Editing a nanobody against ribosomal protein uL24

The target is uL24, a protein of the large ribosomal subunit, from Candidatus Uhrbacteria.

Target sequence: MTIKTGDNVKILLGKDRGKVGKVVQIFPAYQKVVVEGLNMMKKHLKKRGKQAGKKIEYASPMHISNVALVGKDGKTAGRIGVSTTEKDGKIHKHRVLRHAGAEEVIE

Starting nanobody: QVQLQESGGGLVQAGGSLRLSCAASGSSGILFWMGWYRQAPGKEREQVAGIYLGNITDYADSVKGRFTISRDNDTVYLQMNSLKPEDTAVYYCAAEEFSGSDDDDDLDYWGQGTQVTVSS

Predicted starting complex, target first:
């Protein structure tokens, strides 16, 4: 899974379609991500020991097929690729955003 | 069956720091909540800190500003700074699987606990 925590992504489907947010959690085994402030749901927590019951809001996970990596302009969505560079005889891989035949390096 | 393995406990001087870790394995789904409870001898088990999906955190008043919870997938960490003798307890990792329901279930899983002892 090439999406990383800290990436900006655009939501492609559902109630938040078209919105952009930052990935705060990733779950590679399930191909899911959690985007800060998006796909928000409510949950009622029961009393646990001394802790009183309460309501909380959380960001529900979304499948990576429902998001697209967004470039540094905060608008351009595209496909994630990997590009390589050579420095001091060593190969360094870095992610790129590919859109309309162009590449933008995403760190 | 989710299994929780704590590490990082030990003996430390007052004012010192410890970092607890808890790794979850065997999960068939995403963990909605991970967190830490503690129990000192003769006292009830109390929540110390928790972290929900979306990095929503919750802390007991007694540890705010001193403890920081963080999460990387199915591993949760508790950075404990400025430790006091009152923080001496067995610290238990706990986790709840994500069901998508708006109702809270009881905590699904507990670790075996790790001893934290803070000497004066």
């Amino acid at each position: 899974m090439t999406i990383k925590t800290g990436d900006n992504v655009k939501i492609l489907l559902g109630k938040d379609r078209g919105k952009v947010g930052k990935v705060v959690q990733i779950f590679p085994a399930y191909q899911k991500v959690v985007v800060e402030g998006l796909n928000m749901m409510k949950k009622h927590l029961k009393k646990r020991g001394k802790q009183a019951g309460k309501k909380i809001e959380y960001a529900s996970p979304m499948h990576i097929s429902n998001v697209a990596l967004v470039g540094k302009d905060g608008k351009t969505a595209g496909r994630i690729g990997v590009s390589t560079t050579e420095k001091d005889g060593k190969i360094h891989k870095h992610r790129v955003l590919r859109h309309a035949g162009a590449e933008e390096v995403i760190e | 069956q989710v299994q929780l393995q704590e590490s990082g406990g030990g003996l430390v001087q007052a004012g010192g720091s410890l970092r607890l870790s808890c790794a979850a394995s065997g999960s068939s789904g995403i963990l909605f909540w991970m967190g830490w409870y503690r129990q000192a001898p003769g006292k009830e088990r109390e929540q110390v800190a928790g972290i929900y999906l979306g990095n929503i955190t919750d802390y007991a008043d007694s540890v705010k500003g001193r403890f920081t919870i963080s999460r990387d997938n199915d591993t949760v960490y508790l950075q404990m700074n400025s430790l006091k003798p009152e923080d001496t307890a067995v610290y238990y990792c706990a986790a709840e699987e994500f069901s998508g329901s708006d109702d809270d279930d009881d905590l699904d899983y507990w670790g075996q606990g790790t001893q934290v002892t803070v000497s004066s």

The site consists mostly of strands and loops. It includes the target's Val24 to Phe27, Tyr30 in a helix, a basic stretch from Lys43 to Arg48, and Lys54 to Pro61. Numbering runs sequentially along each chain, without an antibody scheme, and CDR1 to CDR3 are the nanobody's binding loops. All structures and outcomes here come from modelling, and none has been checked by experiment.

1. What does S28I+I56Y do to the starting design? The binder's Ser28 (CDR1) grazes target Tyr30, and its Ile56 (CDR2) grazes target Glu57. Result: Predicted binding is about the same, and the edits are dropped. Ile28 takes over the backbone hydrogen bond to Tyr30 from binder Gly29, while Tyr56 replaces binder Phe32 against target Ile56. The contacts seem merely to have changed hands.

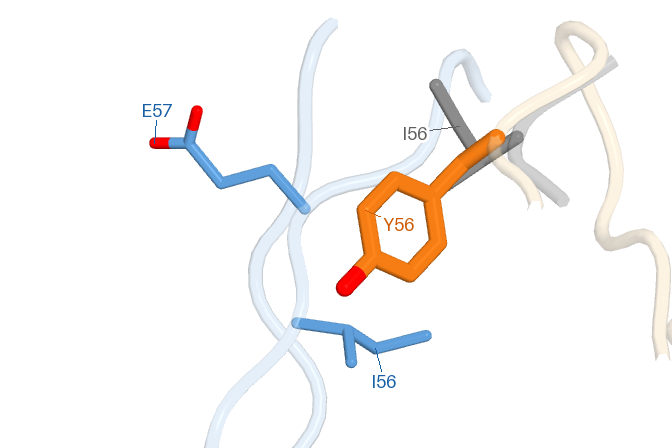
I56Y beside target Ile56 and Glu57, with the old side chain gray, the new one orange and target residues blue. The close-ups each come from a single predicted structure, whose polar contacts are dashed; the discussion ignores those that don't recur across predictions.

2. How does D104T fare? Binder Asp104 (CDR3) hydrogen-bonds to the backbone of target His44 and Lys46, rests against Leu45 and forms a salt bridge with Arg48. Result: The calculation has no real preference, so Asp104 stays. Threonine holds no steady contact with the target, suggesting that the aspartate's interactions contribute less than they appear to.

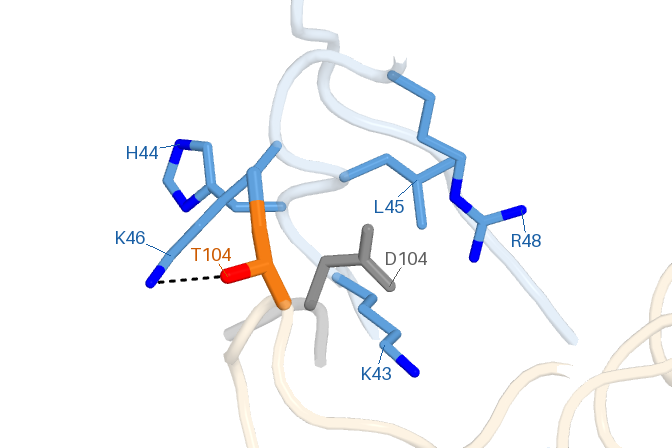
D104T with target residues Lys43 to Lys46 and Arg48.

3. What happens with S101N, which alters a CDR3 serine that only brushes target Lys43? Result: Binding is predicted to stay level, and the edit is not kept. Asn101 makes no lasting contact, so one peripheral polar residue probably serves as well as another.

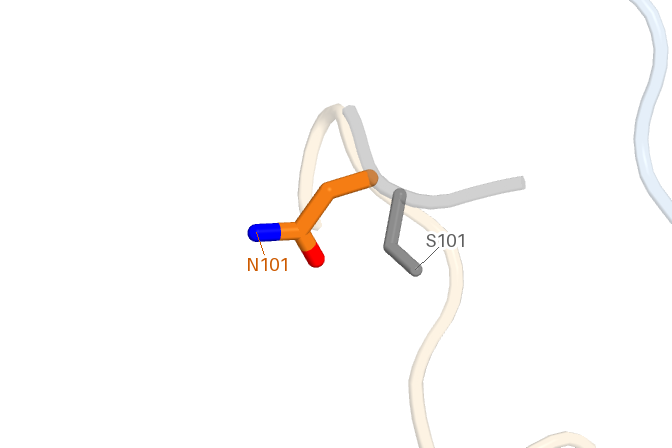
S101N, with no target residue close enough to be drawn.

4. What is the effect of G54R+G100N? Binder Gly54 (CDR2) makes a backbone hydrogen bond to target Gln25, and Gly100 (CDR3) skims target Tyr58. Result: The mutant is predicted to bind worse and is set aside. Arg54 keeps the bond and reaches target Val24, while Asn100 has no steady partner. Elsewhere the binder gains contacts with target Arg48 but loses others with Ile56 and Lys50. Either glycine may allow a backbone shape that a larger residue strains.

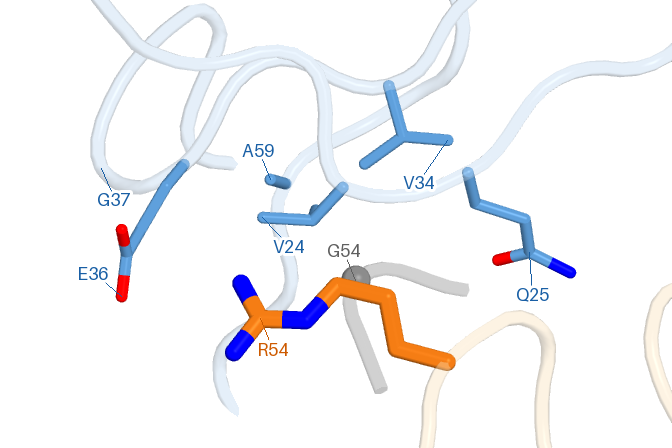
G54R near target Val24, Gln25, Val34, Glu36 and Ala59.

5. How does G54L+I56R+D104M compare? It replaces the binder's Gly54, bonded to target Gln25; Ile56, just touching Glu57; and Asp104, engaged with His44, Leu45, Lys46 and Arg48. Result: These edits are predicted to impair binding and are discarded. The nanobody shifts, losing hydrogen bonds to target Tyr30 and Gln51 while forming others. Leu54 lies against target Val24 and Gln25, Met104 meets His44, Gly53 and Lys54, and Arg56 finds no partner. No single edit can be blamed.

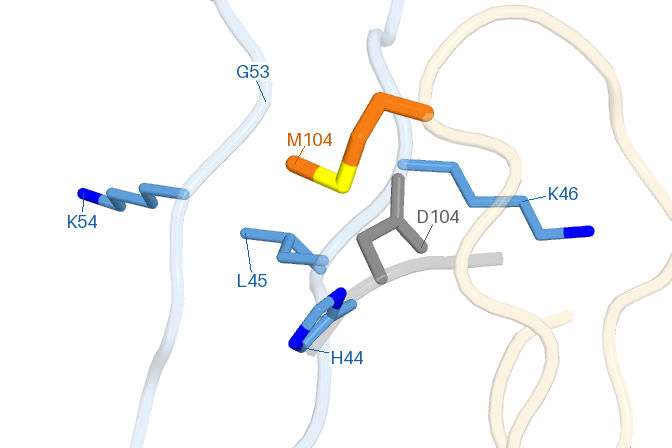
D104M near target His44, Leu45, Lys46, Gly53 and Lys54, with the old binder laid onto the new pose.

6. What if D104Y puts an aromatic ring in place of the binder aspartate that pairs with target Arg48 and the His44 backbone? Result: Predicted binding hardly moves, and the starting design remains. Tyr104 lies along target His44, Leu45 and Lys46, and binder Asp105 picks up a salt bridge to Lys43. This part of CDR3 appears to accept quite different chemistries.

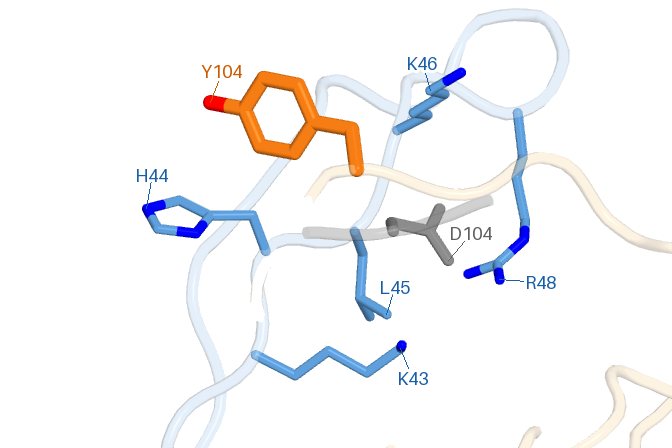
D104Y with target residues Lys43 to Lys46 and Arg48.

7. What follows from L53Y? Binder Leu53 (CDR2) nestles among target Phe27, Tyr58 and Pro61, and its backbone hydrogen-bonds to that of Ala59. Result: The mutant is expected to be a much weaker binder and is rejected. Modelling cannot place it reliably on the target. A long, rigid tyrosine with a polar tip may not fit the hydrophobic space that leucine fills.

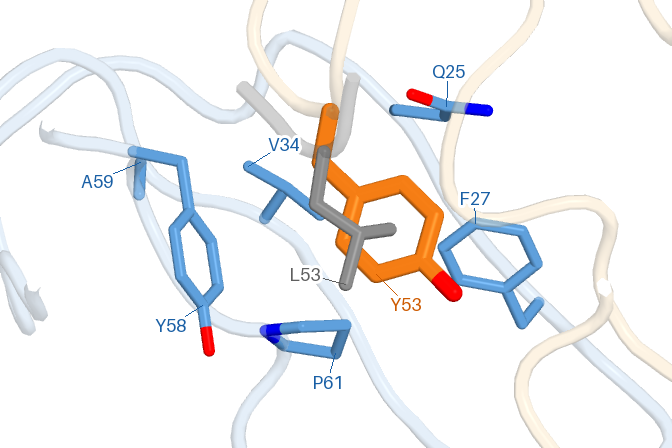
L53Y among target Gln25, Phe27, Val34, Tyr58, Ala59 and Pro61.

8. How does the binder respond to F32S+F98R? Its Phe32 (CDR1) contacts target Lys43, Ile56 and Tyr58, and its Phe98 (CDR3) contacts Tyr58 and Pro61. Result: The pair is strongly disfavored by the calculation and is dropped. No trustworthy binding arrangement emerges. Removing both rings probably uncovers the hydrophobic surface around target Tyr58, though their separate roles cannot be resolved here.

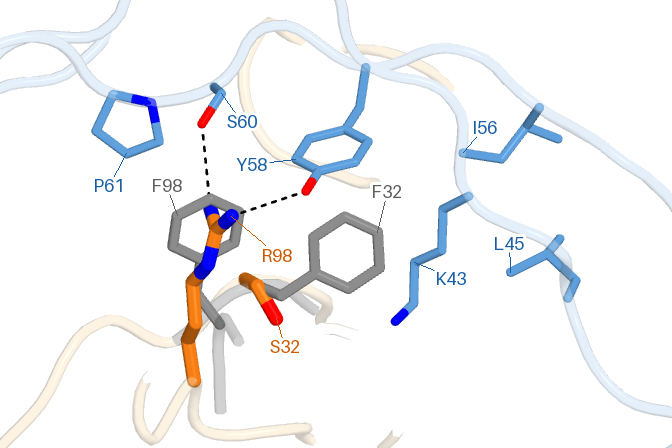
F32S and F98R near target Lys43, Leu45, Ile56, Tyr58 and Pro61.

9. What about F98M+S101R? Binder Phe98 sits against target Tyr58 and Pro61, while Ser101 lightly touches Lys43. Result: The mutant is predicted to bind about as well, and is not adopted. Met98 keeps Pro61 but gives up Tyr58, and Arg101 has no stable contact. A long, flexible hydrophobic side chain seems an adequate substitute for the ring.

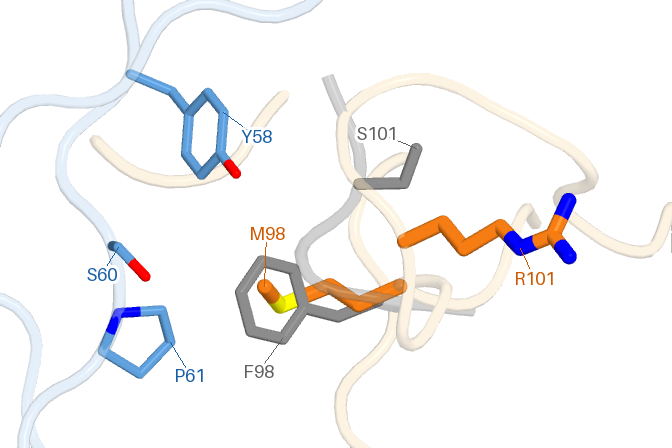
F98M and S101R with target Tyr58, Ser60 and Pro61.

10. What does reversing a charge with E96K do? Binder Glu96 (CDR3) forms salt bridges with target Lys43 and Arg48. Result: The edit is predicted to improve binding, and this mutant becomes the best design so far. Lys96 gives up those bridges and puts a positive charge close to Arg48, which would normally be repulsive. The contacts do not explain the gain.

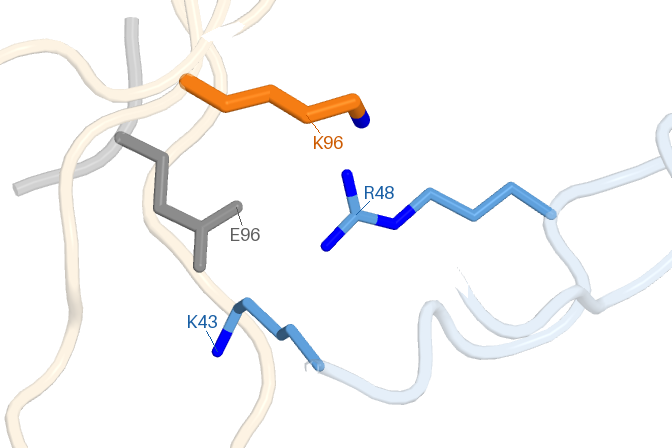
E96K beside target Lys43 and Arg48.

11. With Lys96 in place, how does G54I fare? Binder Gly54 still hydrogen-bonds through its backbone to target Gln25. Result: Isoleucine is predicted to diminish binding, so glycine stays. Ile54 touches target Val24 and Gln25 but lacks the hydrogen bond, and neighboring binder Leu53 loses its hold on Phe27 and the Ala59 backbone. Every bulky replacement for Gly54 has appeared in a poorer mutant, suggesting that this loop needs a compact residue.

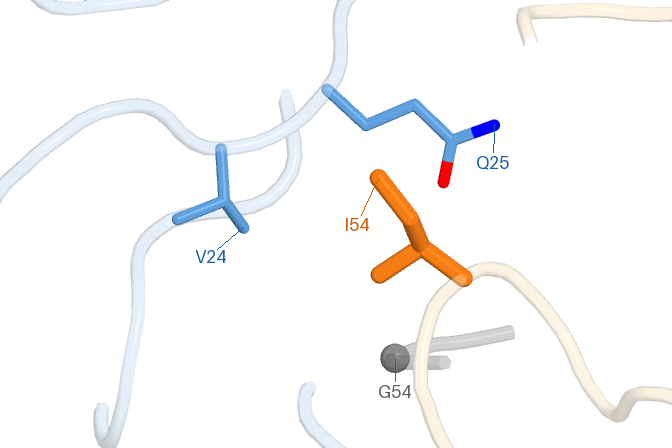
G54I near target Val24 and Gln25, with the old binder laid onto the new pose.

12. What comes of D104M+D105L in CDR3? In the best design so far, binder Asp104 only grazes target Lys46, and Asp105 grazes Lys46 and Arg48. Result: The calculation favors this mutant, and both edits are carried forward. Leu105 settles against Lys46, while Met104 has no steady contact. The hydrocarbon stem of a lysine can support nonpolar packing, which may be worth more than loosely engaged charges, but neither edit is isolated.

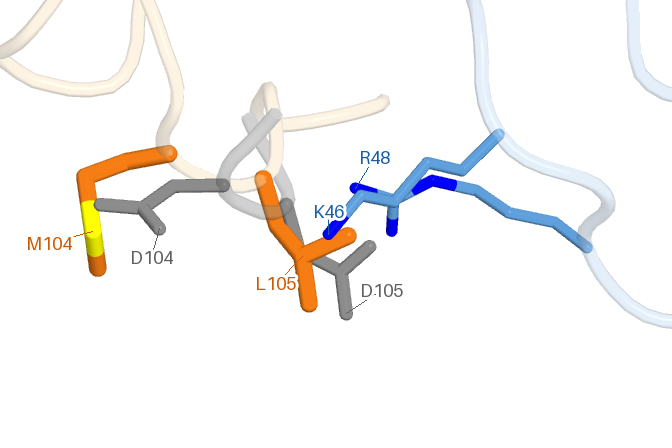
D104M and D105L with target Lys46 and Arg48.

13. What does K96Y do, given that binder Lys96 now makes only a glancing contact with target Gln51? Result: The mutant is predicted to bind far worse, and Lys96 is retained. Tyr96 leans on target Arg48 and binder Phe32 gains Ile56 and Tyr58. However, the binder's Leu53 leaves Val34, Leu105 leaves Lys46, and Asp106 loses its salt bridge to Lys43. The ring may unsettle CDR3, although the size of the drop is hard to read from these contacts.

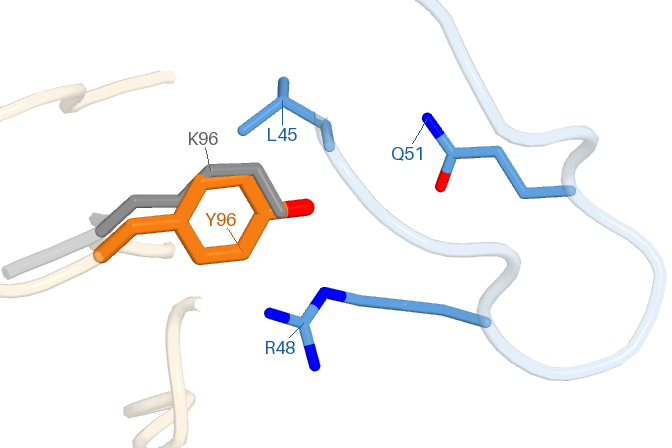
K96Y near target Leu45, Arg48 and Gln51.

14. How does G29A+N55D compare? Binder Gly29 (CDR1) brushes target Tyr30, and Asn55 (CDR2) rests on Val24. Result: Predicted binding is essentially unchanged, and neither edit is kept. Ala29 and Asp55 touch those same partners only lightly. Gains by the binder's Phe32 and Phe98 may offset packing lost by its Leu53, Ile56 and Leu105.

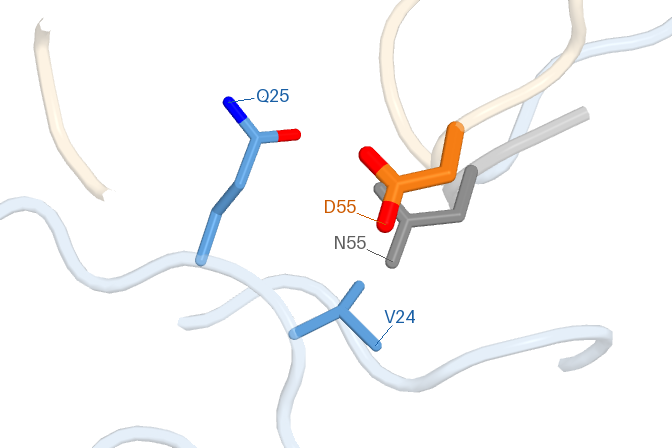
N55D beside target Val24 and Gln25.

15. What is the effect of F98V? The ring of binder Phe98 currently lies against target Lys43 and Tyr58. Result: A much weaker binder is expected, so the edit is abandoned. Val98 has no steady contact, and binder Leu105 slips off Lys46, although Tyr52 gains target Tyr58. Given that methionine was tolerated, this position probably needs reach as well as hydrophobicity.

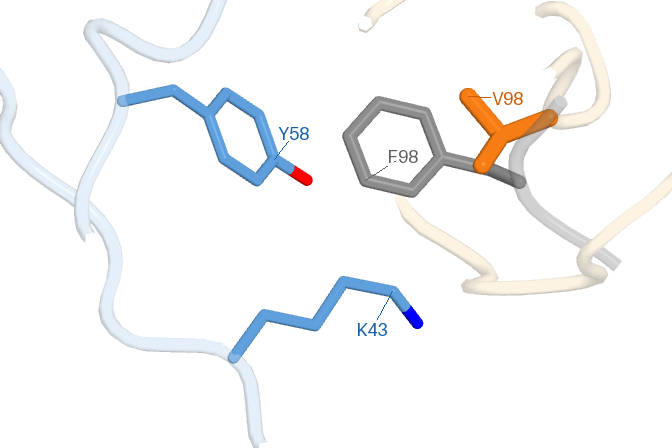
F98V with target Lys43 and Tyr58.

16. What happens with S28V+I56V+L107P? Binder Ser28 makes a backbone hydrogen bond to target Tyr30, binder Ile56 contacts Tyr58, and Leu107 (CDR3) skims Arg48. Result: Together the edits are predicted to boost binding, giving a new best design so far. Val56 lies against target Glu57, while Val28 and Pro107 have no stable partners. Binder Phe32 gains target Ile56 and Tyr58, and Phe98 gains Pro61, though Leu53 loses some packing and framework Glu44 loses a salt bridge to Lys50. The loops may sit better, but the credit cannot be divided.

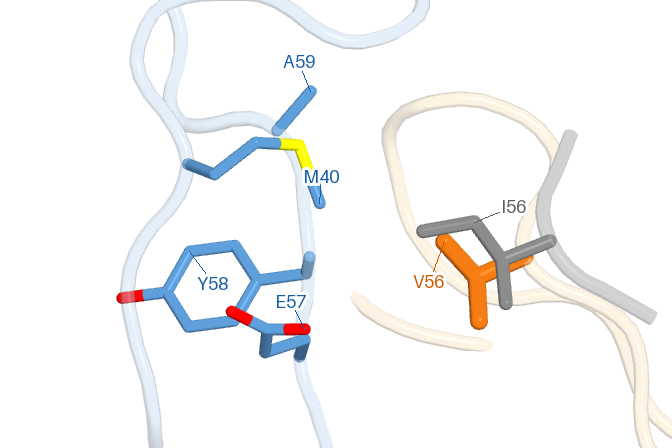
I56V near target Met40, Glu57, Tyr58 and Ala59.

17. How does G29P+I30V+L105F fare? Binder Gly29 grazes target Phe27 and Tyr30, and Ile30 packs against both and Pro61. Binder Leu105 touches Leu45 and pairs its backbone with that of Lys46. Result: This combination is disfavored by the calculation and left behind. Phe105 keeps those interactions and adds target Lys47 and Lys54, but Val30 no longer reaches Pro61, and Pro29 only brushes Tyr30. A shorter side chain or stiffer backbone in CDR1 could be responsible.

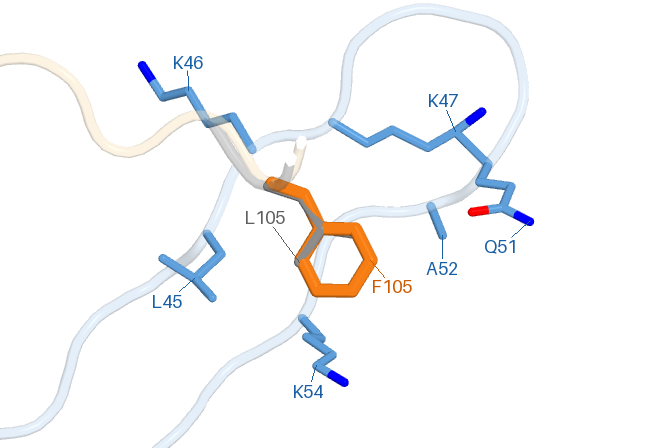
L105F among target Leu45, Lys46, Lys47, Gln51 and Lys54.

18. What does F32G do? Binder Phe32 now spans target Lys43, Leu45, Ile56 and Tyr58. Result: The edit is predicted to impair binding and is not kept. Gly32 makes no steady contact, and binder Asp103 and Leu105 lose their backbone hydrogen bonds to Lys46. The ring probably both covers the target and helps hold CDR3 against it.

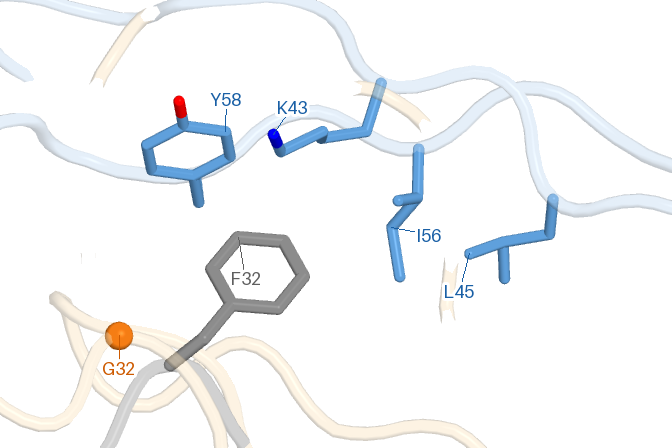
F32G with target Lys43, Leu45, Ile56 and Tyr58.

The best design overall is mutant 16, which carries S28V+I56V+E96K+D104M+D105L+L107P. It is predicted to bind far better than the starting nanobody, with moderate confidence in the modelled interface.

Final sequence: QVQLQESGGGLVQAGGSLRLSCAASGSVGILFWMGWYRQAPGKEREQVAGIYLGNVTDYADSVKGRFTISRDNDTVYLQMNSLKPEDTAVYYCAAKEFSGSDDMLDPDYWGQGTQVTVSS

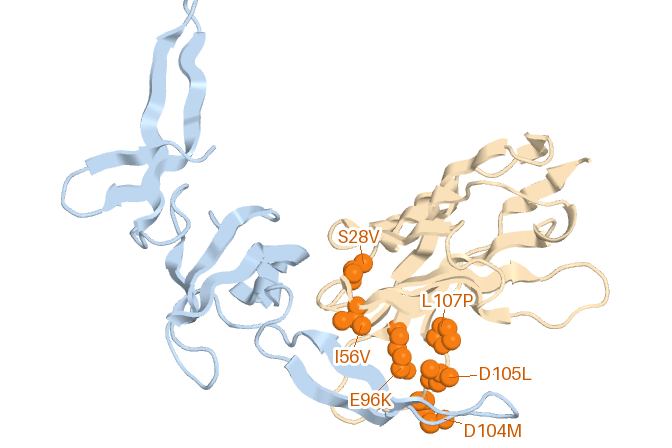
The whole final complex, with the target pale blue, the binder pale orange and side chains that differ from the start as orange spheres.

The predictions favor hydrophobic cover for the target's Phe27, Leu45, Ile56, Tyr58 and Pro61, supplied by the binder's Ile30, Phe32, Tyr52, Leu53 and Phe98. Size matters: they favor leucine over tyrosine at 53, a ring at 32, and a long nonpolar side chain at 98. They also favor glycine at binder position 54, alongside the CDR2 backbone bonds to target Gln25 and Ala59.

Along the target's basic stretch, the final model pairs binder Asp103 with Lys46 and Asp106 with Arg48, while Met104 and Leu105 provide packing. More acid is not necessarily better, since the calculation prefers lysine to glutamate at binder position 96 and favors replacing Asp104 and Asp105 together. Binder positions 101 and 104 look tolerant. The predictions argue against tyrosine at 53 or 96, bulk at 54, and small side chains at 32 or 98.